Client: The target is a bacterial GDP-mannose pyrophosphatase, or possibly one domain of it. The site is a surface of strands with neighbouring loops and helices, and the binder is an 81-residue helical minibinder.

Target sequence: MATINHKRTLHHGRVFEFTVENVHLDNDVTIDLEIIRHPGASAVVPITEEGAVILIKQYRHAVANYIWEIPAGTFDGKEDPLACARRELIEETGFAARRWQRLGAVTPVPGYSDERIHLFMARDLTPAKQRLDHDEILQVHTIAFDQVMEMIFDGQIEDAKTIAGILLAMKRRDS

Starting binder: GDDDDDEDDDEDLERQEEEMIQNAEAQYRFMKSAIEQAPDSSGGGNKERQLRQLDRSYKLTLRAIIRAFREAREEREEERQ

Modelled complex:
């Protein structure tokens, strides 16, 4: 196991910290690694009574484009992953849900970040009030599950947590 | 009577449903216009396919809204009894 000798924070961001960490690796190499320290996140696969998926199409500056995603967001402080999932579903889509199942978690970019995204499926949707942050630009879509699968296979959906969440949900929606 | 809160809650649900339906229609109109204005040669028949997918998504969106508010009204009615 590697040892952290010292750590320097280069930037305290709104969401994450950008650090340089001097580490001693098990192969006896000492090196500086650039790391993004992330508080964690949750994402939700919301399923309607008819089996359709609620997706968002969100503008992402980092890729300068609209990206298909399941609803998701970063923890507020030390937020419980399910509490985050419930909150983000409401805020981004205007739907709450009565029935929740944990699907698992993913590490989207372990090469330079400790970000972990907890995945949930949500059913029995009820109304709530959408509350987008002033810097969020997104559209809410309800898409048939078979169409979502086609979008994954033909490359229209590129977001890793969305692909993982939808595939995990596919197995669980039938049970 | 003095139970104006129950009537206000029902009016809030009706108002919320109308707002969500209106937002869905506005989004539909915007996206439809964007697809119609795009060059058709970019995907060979792609525009027609995109319009069919948009229509299907719009119908599913409306059904999701209507069902969610139906469930909310039924829960509210059960709580009154």
């Amino acid at each position: 196991m590697a040892t952290i000798n010292h750590k320097r924070t280069l930037h305290h961001g709104r969401v994450f910290e950008f650090t340089v960490e001097n580490v001693h690796l098990d192969n006896d190499v000492t090196i500086d690694l650039e790391i993004i320290r992330h508080p964690g996140a949750s994402a939700v696969v919301p399923i309607t009574e008819e089996g359709a998926v609620i997706l968002i199409k969100q503008y992402r500056h980092a890729v300068a484009n609209y990206i298909w995603e399941i609803p998701a967001g970063t923890f507020d402080g030390k937020e419980d992953p399910l509490a985050c999932a419930r909150r983000e579903l409401i805020e981004e889509t205007g739907f709450a849900a009565r029935r929740w199942q944990r699907l698992g978690a993913v590490t989207p970019v372990p090469g330079y970040s400790d970000e972990r995204i907890h995945l949930f499926m949500a059913r029995d949707l009820t109304p709530a009030k959408q509350r987008l942050d002033h810097d969020e630009i997104l559209q809410v879509h309800t898409i048939a599950f078979d169409q979502v699968m086609e979008m994954i296979f033909d490359g229209q959906i590129e977001d890793a947590k969305t692909i993982a969440g939808i595939l995990l949900a596919m197995k669980r929606r039938d049970s | 009577g003095d139970d104006d809160d129950d009537e206000d809650d029902d009016e809030d649900l009706e108002r919320q449903e109308e707002e969500m339906i209106q937002n869905a229609e506005a989004q539909y109109r915007f996206m439809k216009s964007a697809i119609e204005q795009a060059p058709d040669s970019s995907g060979g028949g792609n525009k027609e396919r995109q319009l069919r997918q948009l229509d299907r998504s719009y119908k599913l969106t409306l059904r999701a809204i209507i069902r969610a508010f139906r469930e909310a009204r039924e829960e509210r009615e059960e709580e009154r009894q």

Consultant: All structures and binding effects here are calculated, and only experiments could confirm them. Each step edits the parent, meaning the best binder so far, and is judged against it.

Client: Binder Q27 lies against target Q139 and hydrogen-bonds to the V140 backbone. Does Q27->M reduce affinity?

Consultant: No, predicted affinity stays about level, so the parent stands. Methionine keeps the contact with target Q139 but cannot donate the hydrogen bond. A new contact between binder R67 and target E50 may compensate.

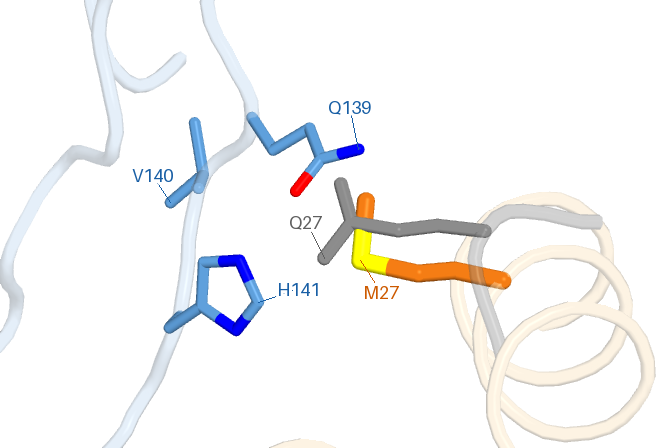
Q27->M beside target Q139, V140 and H141, with the old side chain gray, the new one orange and target residues blue. Only one of the repeated predictions is pictured each time, with dashes for its possible hydrogen bonds; the text goes by what most predictions agree on, which may be fewer bonds.

Client: Binder A68 rests on target F95 and T126. Would A68->M tighten or loosen the grip?

Consultant: Loosen it, by prediction, so the edit is dropped. Methionine also reaches target L125 and P127, but binder R67 and E71 lose salt bridges and binder L60 leaves target A52. The long side chain may prop the helix away.

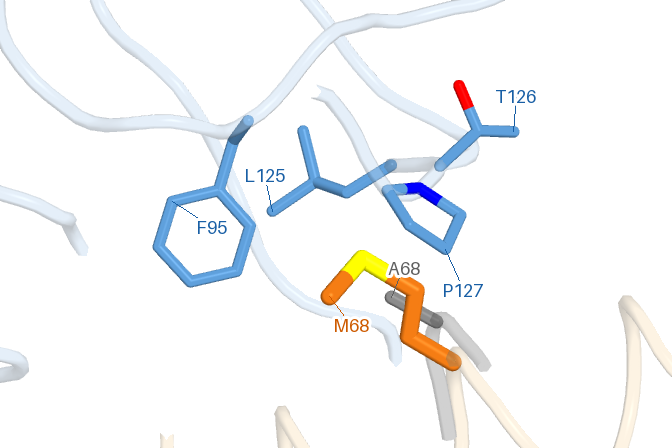
A68->M among target F95, L125, T126 and P127.

Client: Binder T61, in the second helix, hydrogen-bonds to target T142. Does T61->Y improve complementarity?

Consultant: No, modelled binding worsens, and threonine stays. Tyrosine meets target F95, V140 and T142, but binder S57 loses its bond to the target backbone and binder L60 loses target A52. The ring probably needs too much room.

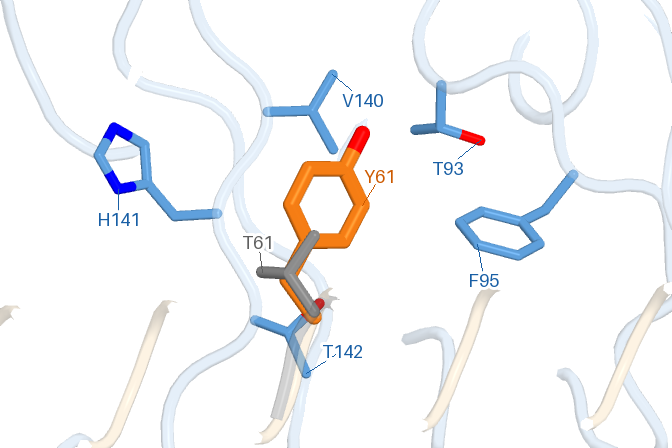
T61->Y near target F95, V140 and T142.

Client: Binder M20 touches target F95, binder S57 bonds to target T142's backbone, and binder E71 pairs with target R98 near the like-charged E49. What happens with M20->L/S57->A/E71->F?

Consultant: Predicted binding deteriorates sharply, and none is kept. Leucine finds no stable contact, alanine only grazes target T142, and phenylalanine trades the salt bridge for glancing contacts. Each loss could matter, but this step cannot separate them.

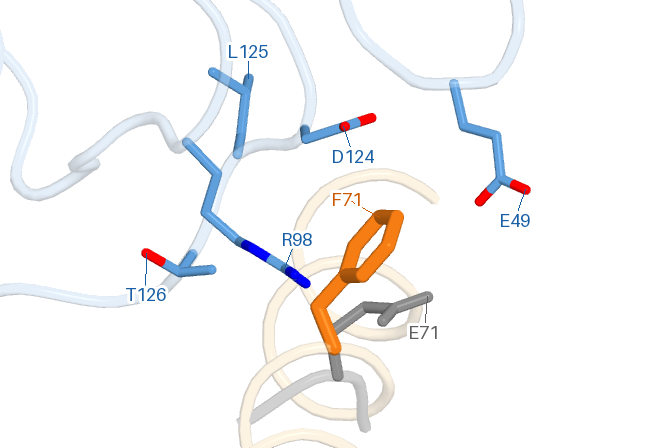
E71->F near target E49, R98, L125 and T126.

Client: Back to binder T61 and its bond to target T142. Might the T61->S variant bind more poorly?

Consultant: No; it is expected to bind better, and becomes the parent. Serine only brushes target T142, so the contacts don't explain the gain. Shedding threonine's methyl group may ease crowding against the strand.

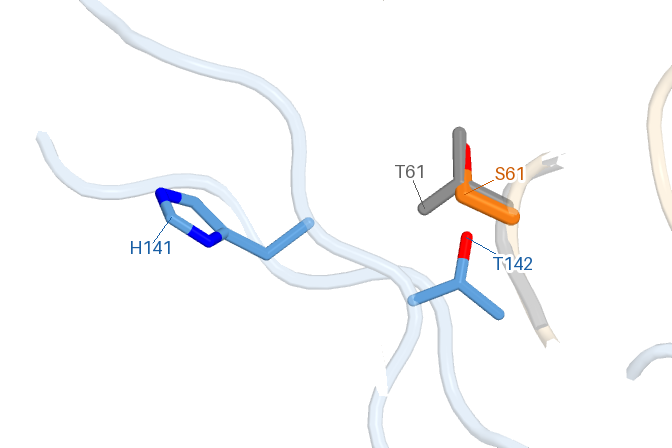
T61->S beside target H141 and T142.

Client: In this parent, binder Q27 just bonds to the target's V140 backbone. Does Q27->N reduce affinity?

Consultant: No, it raises computed affinity and is carried forward. Asparagine keeps that bond and settles against target Q139. Binder S61 now hydrogen-bonds to both the backbone and side chain of target T142, and binder A68 reaches target P127. The shorter amide probably lets the helices sit closer to the target.

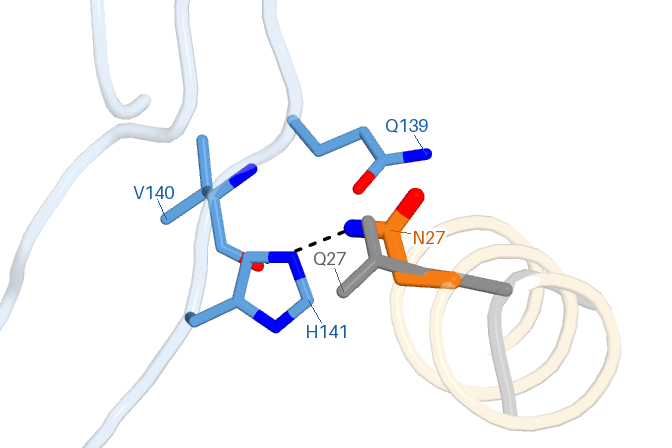
Q27->N beside target Q139, V140 and H141.

Client: Binder Q53 leans on Q147 in a target helix. Would Q53->H tighten or loosen the grip?

Consultant: Neither, according to the prediction, so the parent stays. Histidine leans on the same residue, suggesting that either polar side chain can supply this contact.

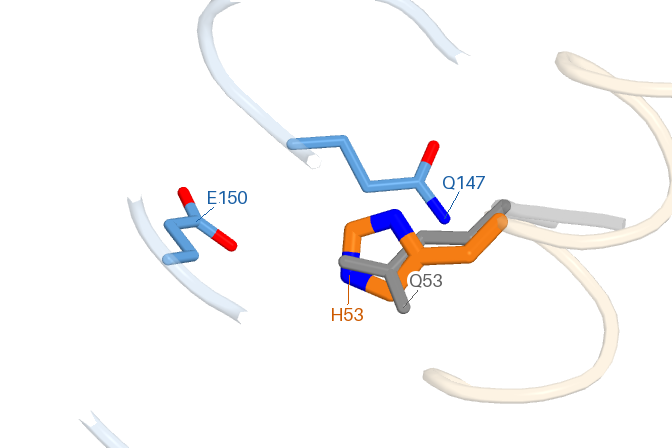
Q53->H near target Q147 and E150.

Client: Binder R56 touches target A144 and forms a salt bridge with D146. Does R56->E improve complementarity?

Consultant: No, modelled binding is essentially unchanged, and arginine stays. Glutamate makes no lasting contact with the target. Since even reversing the charge is tolerated, that bridge probably contributes little.

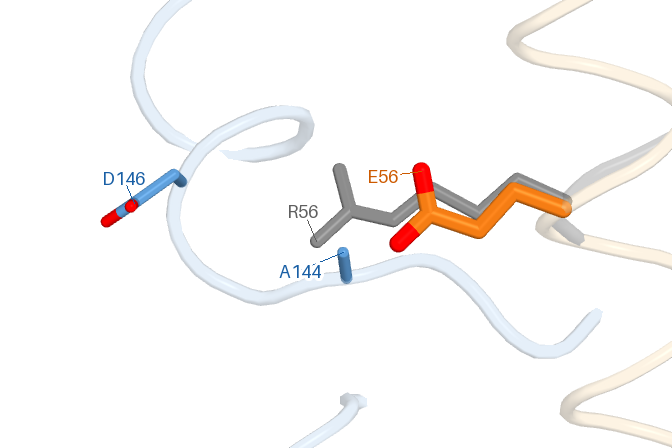
R56->E near target A144 and D146.

Client: Binder Q16 grazes target A128, while binder Q53 and A64 rest on target Q147 and T48 respectively. What happens with Q16->W/Q53->H/A64->V?

Consultant: Predicted binding stays about level, and the set is not kept. Tryptophan covers target A128 and K129, histidine adds a backbone hydrogen bond to target Q147, and valine still meets target T48. Salt bridges form elsewhere, but binder A68 leaves target F95 and T126, so gains and losses may cancel.

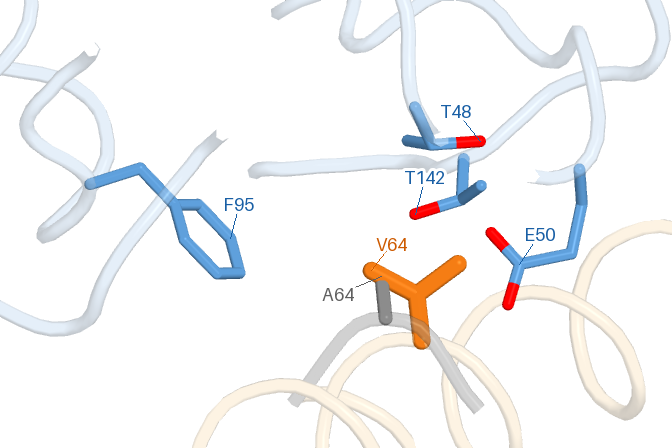
A64->V among target T48, E50, F95 and T142.

Client: Binder R49 pairs with target E150, binder R67 lies on target E49, and binder E71 skims target R98. Might R49->K/R67->K/E71->D bind more poorly?

Consultant: No; similar binding is expected, and the parent stands. The lysines form salt bridges with target E150 and E49, while aspartate has no steady partner. Every charge is preserved, which may be all these positions need.

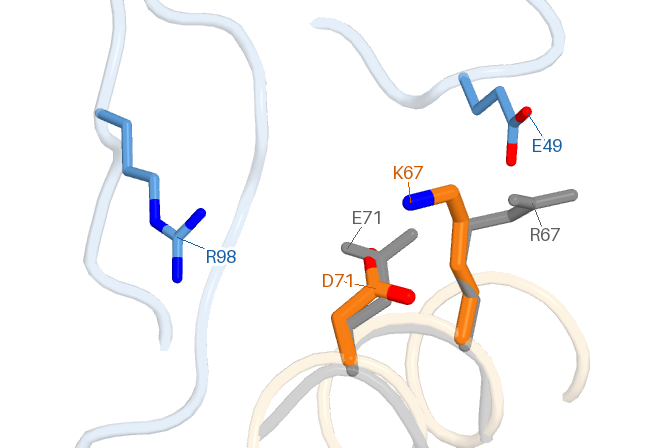
R67->K/E71->D near target E49 and R98.

Client: Binder S57 hydrogen-bonds to the backbone of target T142. Does S57->E reduce affinity?

Consultant: Yes, it greatly reduces predicted affinity and is discarded. Glutamate bonds to target H141 and touches I143, but the original bond goes, as do those from binder N27 and S61 to the target backbone. A longer, charged side chain seems to disrupt the fit along this whole strand.

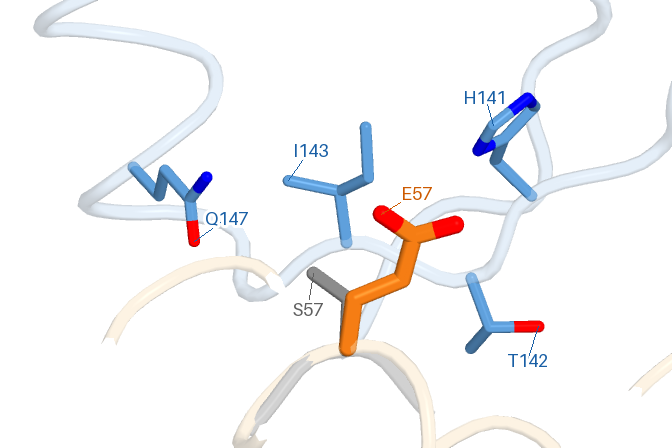
S57->E beside target H141, T142 and I143.

Client: Binder M20, in the first helix, sits against target F95. Would M20->A tighten or loosen the grip?

Consultant: Loosen it, in the model, so methionine stays. Alanine has no stable contact, just as leucine had none. Methionine's flexible length is probably what brings a hydrophobic surface to the aromatic ring.

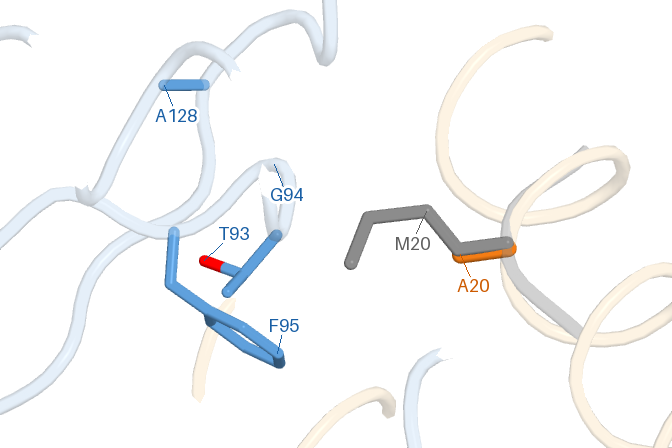
M20->A near target T93, G94 and F95.

Client: Binder S61 bonds to target T142's backbone and side chain. Does S61->V improve complementarity?

Consultant: No, computed binding worsens, and serine stays. Valine touches target T142, I143 and A144 without those bonds. The binder shifts, gaining some first-helix contacts but losing those of its N27 and Q53. Both the branching and the missing hydroxyl may be responsible.

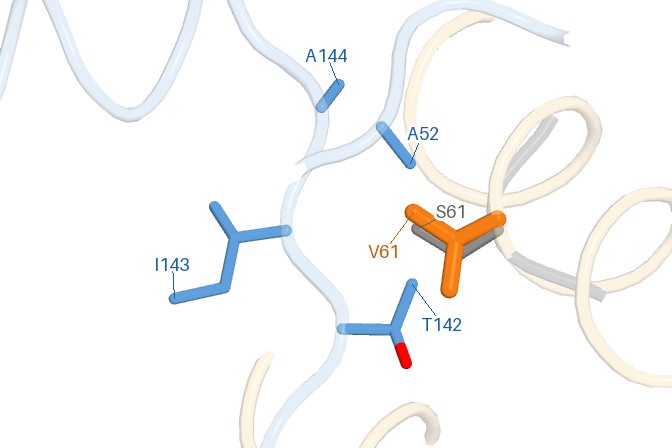
S61->V near target A52, T142, I143 and A144, with the parent superimposed on the variant.

Client: Binder M31 touches target H141, binder A64 touches target T48, and binder A68 touches target F95, T126 and P127. What happens with M31->E/A64->V/A68->V?

Consultant: Binding is predicted to improve, and all three enter the parent. Glutamate forms a salt bridge with target K57, binder V64 adds target E50, and binder V68 adds target L125. Elsewhere, binder L13 reaches target P127 and binder R67 pairs with target E49. Charge pairing and compact filling could both help, though no single edit can be credited.

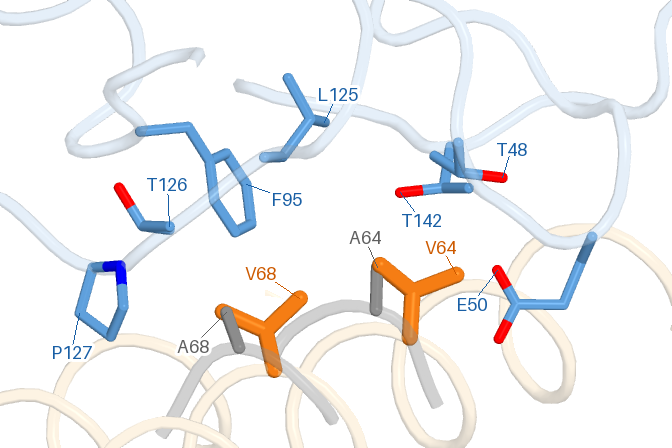
A64->V/A68->V among target T48, E50, F95, L125, T126 and P127.

Client: Binder Q53 now hydrogen-bonds to target E150 besides touching Q147. Might Q53->H bind more poorly in this setting?

Consultant: No; expected binding is again similar, and glutamine stays. Histidine keeps target Q147 but gives up the bond to E150, which therefore seems dispensable.

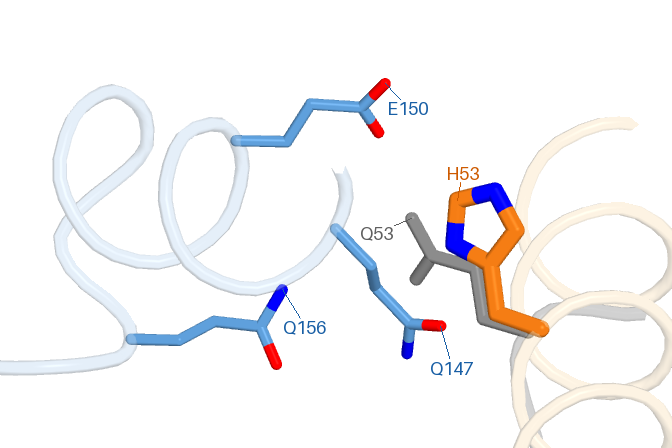
Q53->H near target Q147, E150 and Q156.

Client: Binder F30 makes only faint contact with target Q139. Does F30->W reduce affinity?

Consultant: No, it leaves modelled affinity much as it is, and the parent stands. The larger ring lies against target Y66 and Q139. The contacts don't explain why that brings no gain.

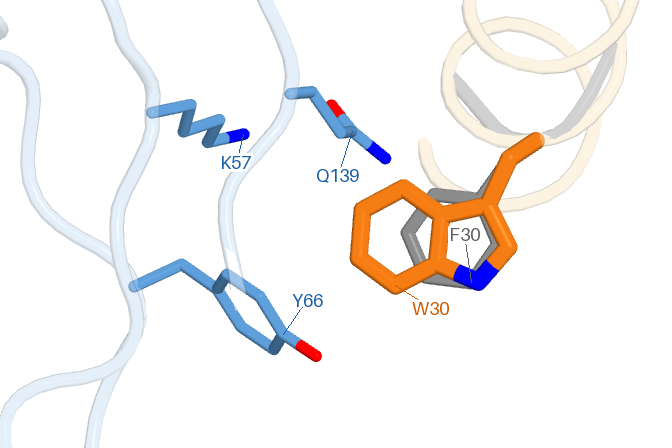
F30->W near target K57, Y66 and Q139.

Client: Binder Q16 brushes target P127 and A128. Would Q16->W alone tighten or loosen the grip?

Consultant: Likely neither, by prediction, so it is not adopted. Tryptophan spreads over target P127, A128 and K129, a patch that may be too exposed to reward a large ring.

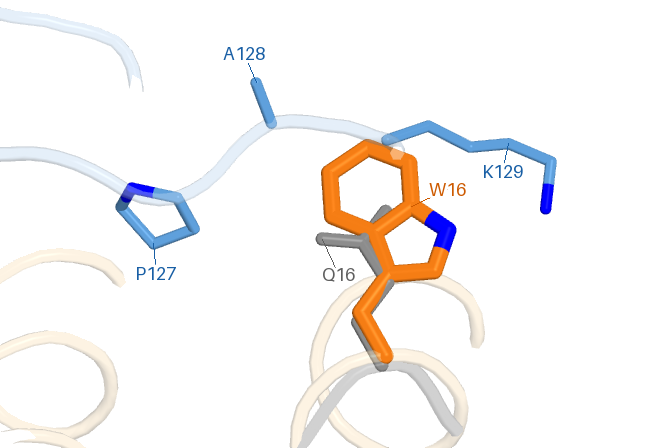
Q16->W beside target P127, A128 and K129.

Client: Binder S61 still holds its hydrogen bonds to target T142. Does S61->W improve complementarity?

Consultant: No, predicted binding worsens severely, and serine stays. Tryptophan contacts target I54, F95, V140 and T142, but the serine's bonds vanish, along with binder N27's bond to target V140 and binder V64's contact with target E50. As with tyrosine, bulk probably wedges the helix off the strand.

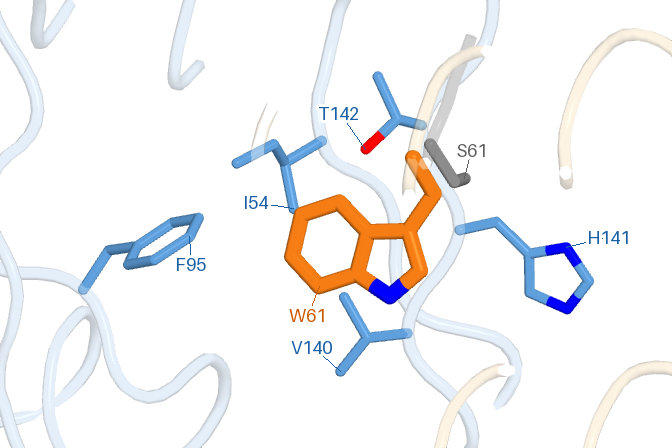
S61->W among target I54, F95, V140 and T142.

Client: Which design comes out best overall?

Consultant: The one carrying Q27->N/M31->E/T61->S/A64->V/A68->V. It is predicted to bind far better than the start, and its interface is modelled with confidence.

Final binder: GDDDDDEDDDEDLERQEEEMIQNAEANYRFEKSAIEQAPDSSGGGNKERQLRQLDRSYKLSLRVIIRVFREAREEREEERQ

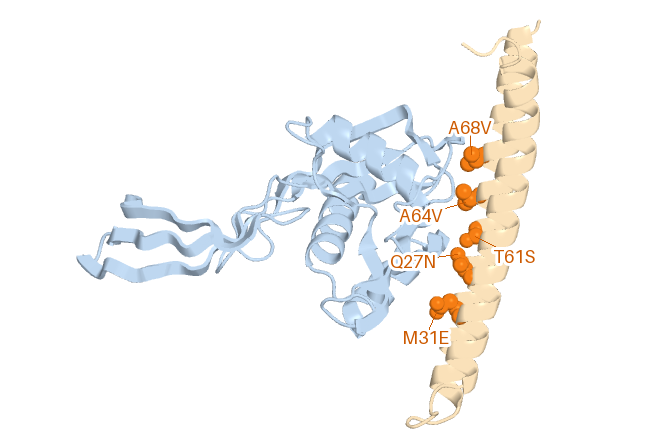
The final complex, with the target pale blue, the binder pale orange and the side chains that differ from the start as orange spheres.

Client: So what does this target want from a binder?

Consultant: The predictions favor short polar side chains that hydrogen-bond to the backbone of a target strand: binder N27 to target V140, and binder S57 and S61 to target T142. Around these they favor hydrophobic contact, with a long, flexible binder M20 reaching target F95. Binder L60, F69 and A72 also contact the target, though none is tested. Compact valines at binder 64 and 68, and a glutamate at 31 facing target K57, are favored as a group.

Binder positions 16, 30, 53 and 56 appear tolerant, and charge-preserving swaps at 49, 67 and 71 change little together. The predictions argue against branched or aromatic residues at binder 61, glutamate at 57, methionine at 68 and alanine at 20. Above all, they disfavor extra bulk that wins local contact at the cost of its neighbours' hydrogen bonds to the strand.